The binder covers a mixed surface on the bacterial ribonuclease VapC: helices that display acidic side chains beside leucines and a phenylalanine, and an adjoining stretch of loop and strand that carries two arginines.

Target sequence: MIVDASAILAILLEESDGDAMEDKLLSPRQRHAMSPVNYLEAAVKADGLKDTRKGAELNNLLADFGIEIVVVTPEQALLAREAYKQFGKGNHPAKLNLGDCFAYALAKARREPLLFKGDDFRMTDIEAAI

Starting minibinder sequence: MTRKEKRVLYAPELRIFNKLDNPLRYVKDNPGAFDPESRAAMIAELEAEEDKVEARIKEILAQ

Computed backbone of the complex, before any changes:
């Protein structure tokens, strides 16, 4: 399962849908992966918080759920470019940002469902994990 | 028990599961690297250990 920044932040920040994200990640026989772009997006938000423990807590959550940060390939770069052209902000109601396009690209390249919060990816052809 | 309290208990078990699952996947993905009887025994042992960990996680979640 591919993990978007929005999903792991929902758990970290104890958002209302964080429990549903956690339940989905509690599939121990299933491998989980994240793009480095989405990891950085999550880390920037966690490190910007007044609570200085949140940066370390983010890394602990990744380790606990076995979420691997994987390499970005040329194939993923091309898929992300196509995703932005089709679903990107200013082009489509989905309004995908650059980080979203790399989550999309990784999920497409691996043919795995994406775990995310909100509605933006639901307006795309990506398979939702929830 | 709260979800945070349950997570403190099951997170170590998830880490144990991942440490078992890495060699299990390697053995499964590389059939030519092992004697067939030895490979089958390793898979059975690793799967049995994963099942024990998964059972402990389920027990924690049921509390």
């Amino acid at each position: 399962m591919i993990v978007d920044a929005s999903a792991i932040l929902a758990i970290l920040l104890e958002e209302s849908d964080g429990d549903a994200m956690e339940d989905k990640l509690l599939s121990p026989r299933q491998r989980h992966a994240m793009s480095p772009v989405n990891y950085l997006e999550a880390a920037v938000k966690a490190d910007g918080l007044k609570d200085t423990r949140k940066g370390a807590e983010l890394n602990n959550l990744l380790a606990d759920f076995g979420i691997e940060i994987v390499v970005v390939t040329p194939e993923q770069a091309l898929l992300a470019r196509e995703a932005y052209k089709q679903f990107g902000k200013g082009n489509h109601p989905a309004k995908l940002n650059l980080g979203d396009c790399f989550a999309y690209a990784l999920a497409k390249a691996r043919r795995e469902p994406l775990l995310f919060k909100g509605d933006d990816f639901r307006m795309t052809d990506i398979e939702a994990a929830i | 028990m709260t979800r945070k309290e349950k997570r403190v208990l099951y997170a170590p078990e998830l880490r144990i599961f991942n440490k078992l699952d890495n060699p299990l996947r390697y053995v499964k993905d590389n059939p030519g690297a092992f004697d067939p009887e030895s490979r089958a025994a390793m898979i059975a042992e690793l799967e049995a250990e994963e099942d024990k960990v998964e059972a402990r996680i389920k027990e924690i979640l049921a509390q």

Every structure and binding effect described here is computed rather than measured. Each candidate makes its substitutions in the baseline, the best binder so far. Residues belong to the binder unless marked as the target's.

Following Y to S at position 10, how does the candidate compare with the baseline?

Prediction: It binds far worse. Y10, in the first helix, hydrogen-bonds to target E22 and rests against target L26. Serine is probably too short to do either, though this candidate cannot be placed reliably on the target.

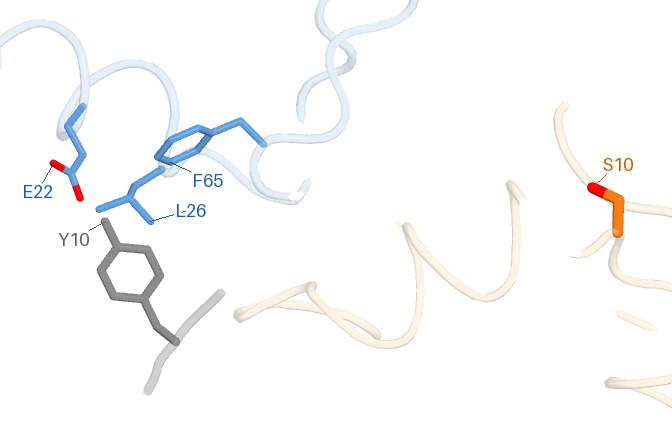
Y to S at position 10, overlaid on the earlier pose, with the old side chain gray, the new one orange, and target E22, L26 and F65 blue. Here and below, any dashes link polar atoms that lie close in one sampled model; the text follows the consensus of the predictions, so the two can differ.

Should F to Q at position 17 be avoided?

Prediction: Not necessarily; it looks neutral. The ring lies against P28 and R29 of the target loop, whereas glutamine finds no lasting partner. New contacts elsewhere, including R7 against target F65, may compensate. The baseline keeps F17.

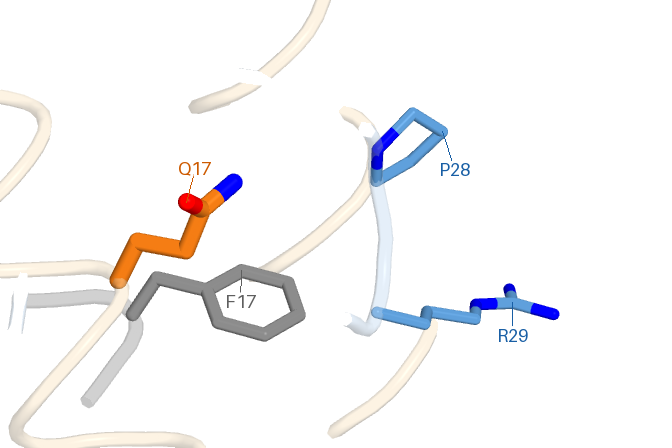
F to Q at position 17, beside target P28 and R29.

What is the likely effect of R to F at position 25?

Prediction: Likely a gain in binding. R25 hydrogen-bonds to the backbone of target R29 but holds its positive charge close to target R31. Phenylalanine spreads across target R29, Q30 and R31, so broader packing and relief from repulsion may both help. F25 joins the baseline.

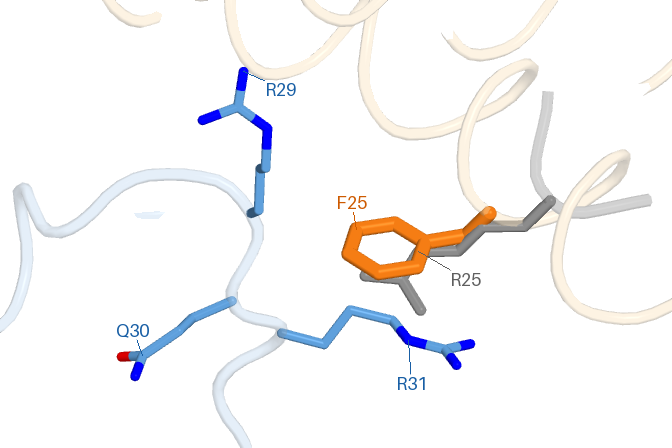
R to F at position 25, with target R29, Q30 and R31.

After R to V at position 7, does the binder hold the target more or less avidly?

Prediction: Much less avidly, it seems. R7 forms a salt bridge with target E22 and lies against target L61 and F65. Valine lacks both the charge and the reach, which may explain why no dependable binding pose emerges.

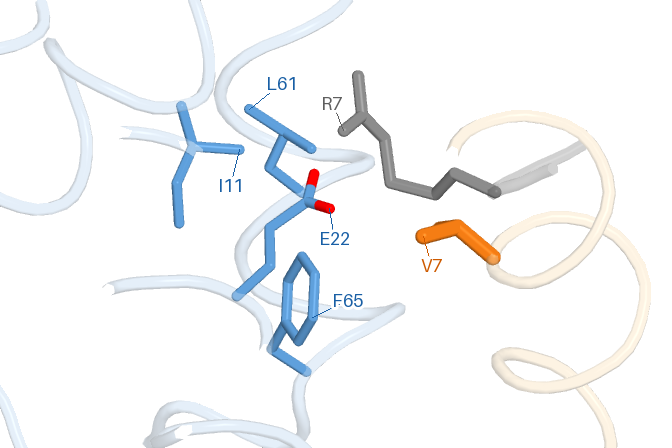
R to V at position 7, with target I11, E22, L61 and F65.

Is combining N to D at position 22 with F to E at position 25 favourable or unfavourable?

Prediction: Unfavourable. N22 has no steady partner in the baseline, and both new acids form salt bridges with target R31. These apparently fail to replace the ring's packing across target R29 to R31, although the substitutions are not separated here.

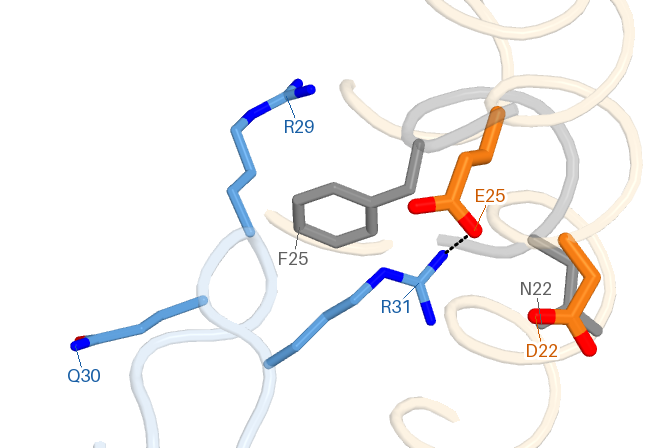
N to D at position 22 and F to E at position 25, with target R29, Q30 and R31.

Is the candidate with D to Y at position 29 a stronger or weaker binder than the baseline?

Prediction: Weaker. D29 pairs with the positive charge of target R31. Tyrosine gives up that salt bridge and makes no consistent contact in return.

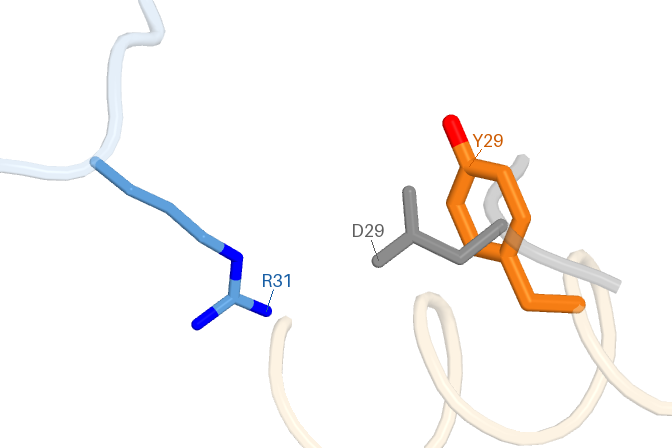
D to Y at position 29, beside target R31.

Following E to K at position 47, how does binding compare with the baseline?

Prediction: It is worse. From the second helix, E47 holds target R29 through a salt bridge, packing and a backbone hydrogen bond. Lysine keeps none of these, plausibly because its charge matches the arginine's.

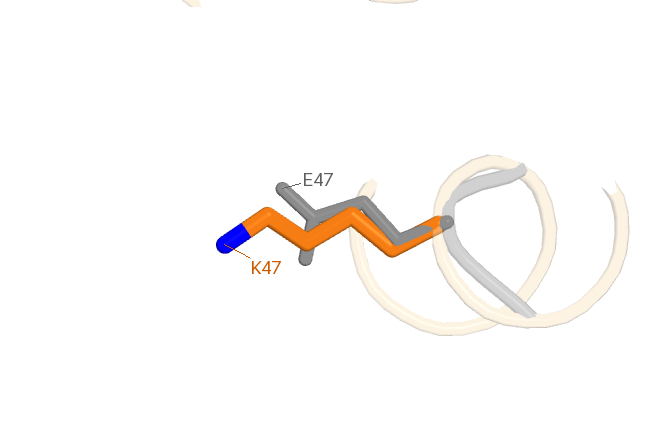
E to K at position 47, with the old binder overlaid on the new pose and no target residue near enough to draw.

Should R to K at position 3 be avoided?

Prediction: Yes, binding drops. R3 forms salt bridges with target D19, E22 and D23. Lysine still touches the first two but bridges only to the last, suggesting that arginine's broad charged group spans this acidic cluster better.

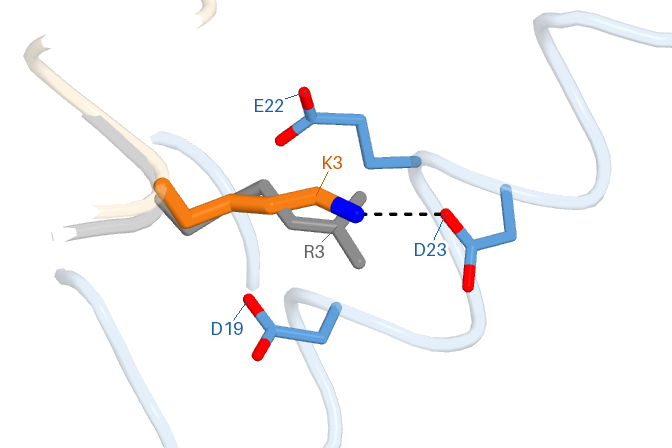
R to K at position 3, with target D19, E22 and D23.

What is the likely effect of E to M at position 54?

Prediction: Likely improved binding. In the second helix, E54 sits against target P28, while methionine settles on target L26. A flexible, nonpolar side chain probably suits this hydrophobic spot better than an acid does. M54 is carried forward.

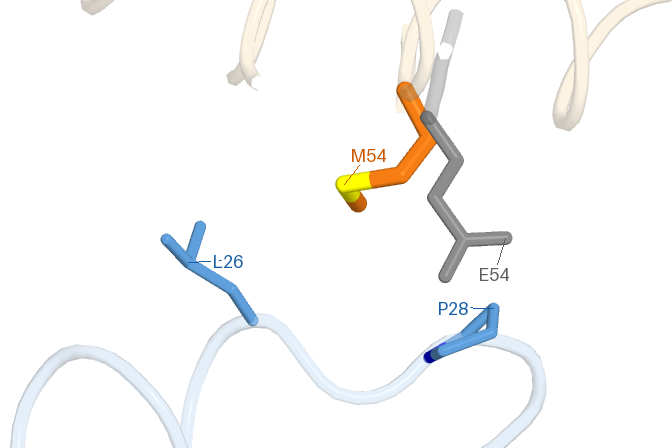
E to M at position 54, with target L26 and P28.

After L to K at position 61, is binding more or less avid?

Prediction: Less avid, it seems. The binder's L61 only grazes target E22 and L26. Lysine packs against that target leucine and bridges to target E22 and D23, but R3 loses its bridges to the same acids and shifts toward target E14. The two positive side chains may be competing.

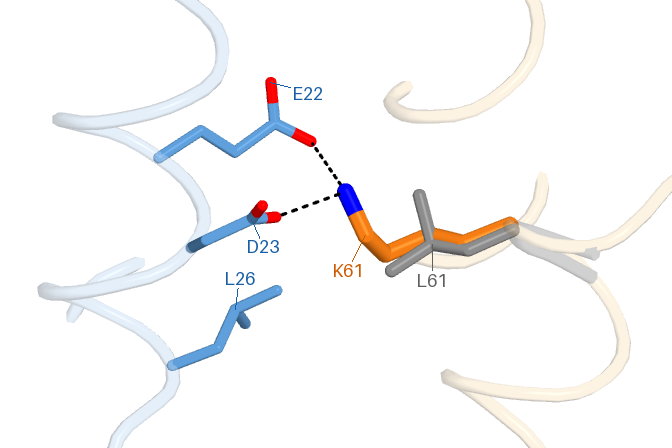
L to K at position 61, with target E22, D23 and L26.

Is R to N at position 7 favourable or unfavourable for binding?

Prediction: Strongly unfavourable. Asparagine hydrogen-bonds to target E22, but the salt bridge and the packing against target L61 and F65 disappear. A short polar link appears insufficient.

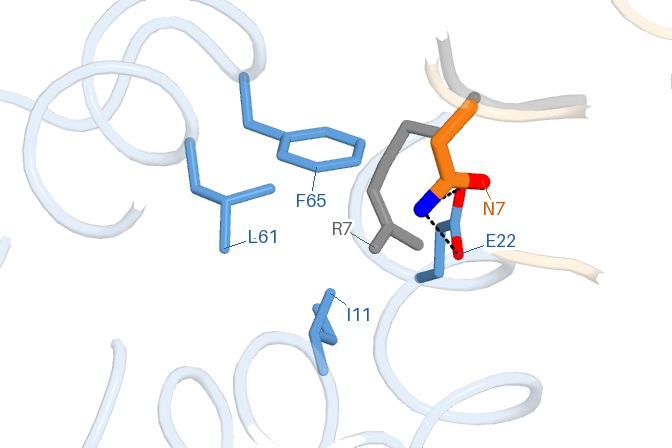
R to N at position 7, with target I11, E22, L61 and F65.

With A to L at position 11 and D to N at position 21, is the candidate a stronger or weaker binder?

Prediction: Stronger. A11 and D21 only skim target D64 and Q30, respectively. The larger leucine now packs against target D64, and the asparagine amide hydrogen-bonds to the backbone of target Q30. L24 and E50 also gain contacts with target R29. Either substitution could be responsible, and both enter the baseline.

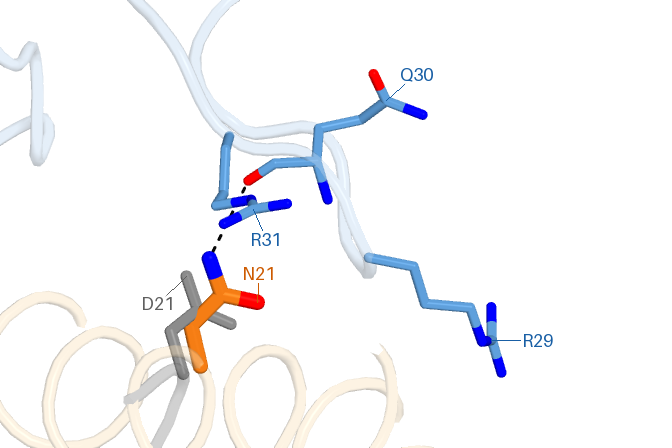
D to N at position 21, with target R29, Q30 and R31.

Following R to N at position 3, how does the candidate compare with the baseline?

Prediction: It binds worse. Asparagine offers hydrogen bonds to target D19 and E22 in place of salt bridges, and no longer reaches target D23. A neutral amide seems a poorer match for these clustered acids.

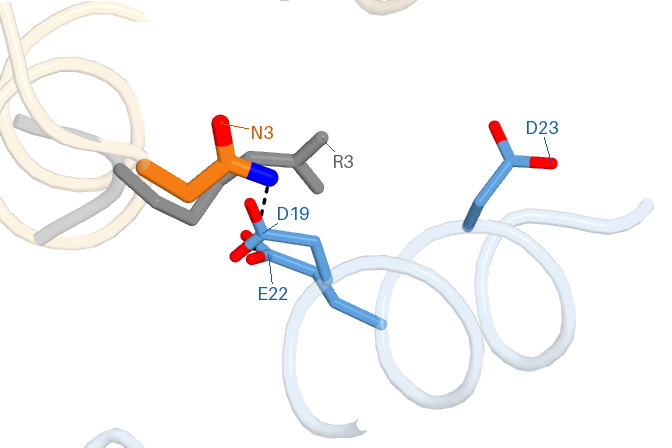
R to N at position 3, with target D19, E22 and D23.

Should R to K at position 7 be avoided?

Prediction: Yes, binding drops sharply. Lysine preserves the salt bridge with target E22 but loses the packing against target L61 and F65. Together with valine and asparagine, this suggests that the site needs arginine's long, flat-ended shape, and that charge alone is not enough.

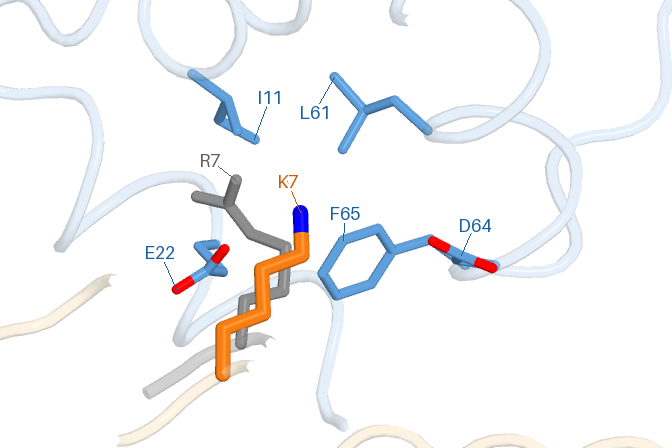
R to K at position 7, with target I11, E22, L61, D64 and F65.

What is the likely effect of N to D at position 21 together with F to R at position 25?

Prediction: Likely a loss in binding. Both positions return to their starting residues. Aspartate drops the hydrogen bond to the backbone of target Q30, while arginine packs only against target R31, bringing like charges together. Each may contribute.

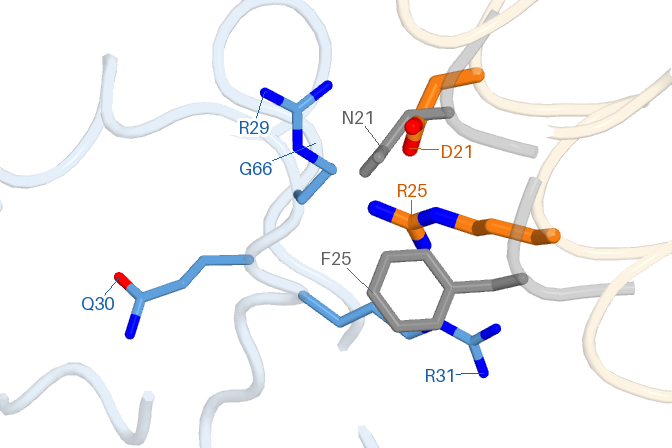
N to D at position 21 and F to R at position 25, with target R29, Q30, R31 and G66.

After F to E at position 25 alone, is binding more or less avid?

Prediction: Far less avid, it seems. Glutamate touches target R31 and pairs with its charge, but leaves target R29 and Q30. N21, L24 and E50 lose their hold on that loop too. The ring's value therefore probably lies largely in covering the loop, beyond simply avoiding repulsion.

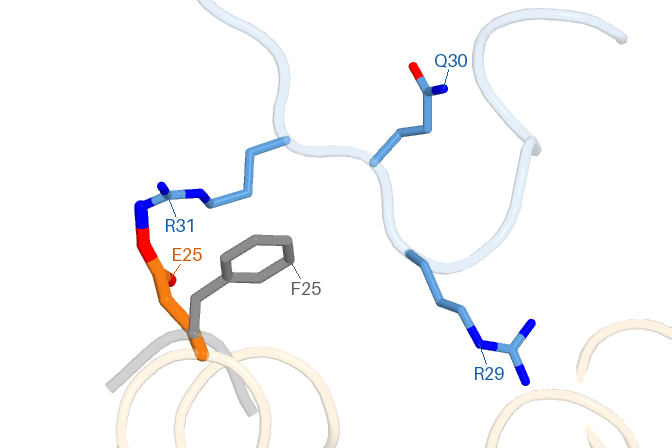
F to E at position 25, with target R29, Q30 and R31.

Is L to A at position 14 favourable or unfavourable?

Prediction: Very unfavourable. Midway along the first helix, L14 nestles against target D64 and F65. Alanine scarcely reaches the aspartate, and R7 also loses contact with target F65. Leucine's bulk likely supports the packing of this whole patch.

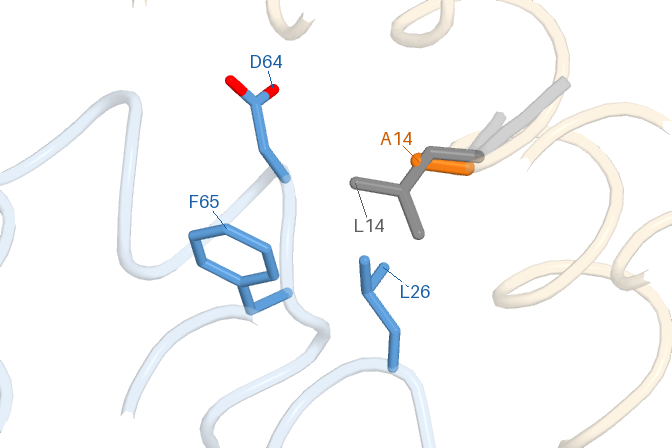
L to A at position 14, with target L26, D64 and F65.

With K to H at position 4 and N to Q at position 21, is the candidate a stronger or weaker binder?

Prediction: Weaker. K4 forms a salt bridge with target E57, despite lying near target K54, whereas histidine merely brushes target E14. Glutamine, one carbon longer than asparagine, loses the hydrogen bond to the backbone of target Q30. The cost cannot be assigned to either substitution alone.

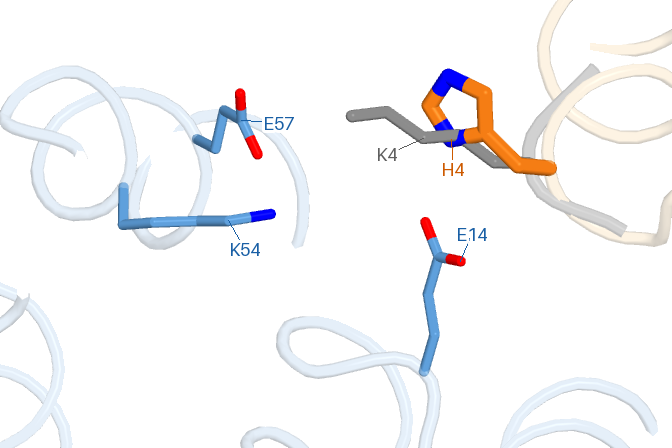
K to H at position 4, with target E14, K54 and E57.

The best design overall carries A to L at position 11, D to N at position 21, R to F at position 25 and E to M at position 54. It is predicted to bind far better than the starting design, with a confidently modelled interface.

Final sequence: MTRKEKRVLYLPELRIFNKLNNPLFYVKDNPGAFDPESRAAMIAELEAEEDKVMARIKEILAQ

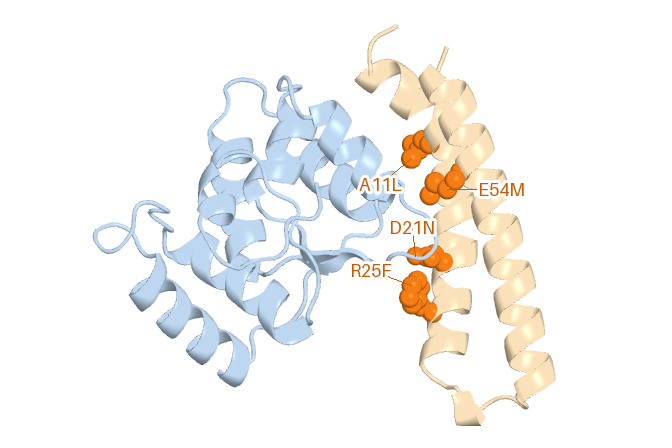
The final complex, with the target pale blue, the binder pale orange, and side chains that differ from the start as orange spheres.

Against this target, the predictions favour an interface carried by R7, Y10, L14 and F25 on the first helix. Arginine at 7 and tyrosine at 10 each combine a polar link to target E22 with packing, leucine at 14 supplies bulk against target F65, and an aromatic ring at 25 covers target R29 to R31.

Around that core, they favour arginine at 3 for the target's acidic cluster, acids at 29 and 47 for its arginines, methionine at 54 for target L26 and P28, and leucine at 11 together with asparagine at 21. They argue against shrinking the core side chains, exchanging arginine for lysine at 3 or 7, placing either charge at 25, or adding a lysine at 61 that reaches for acids R3 already holds.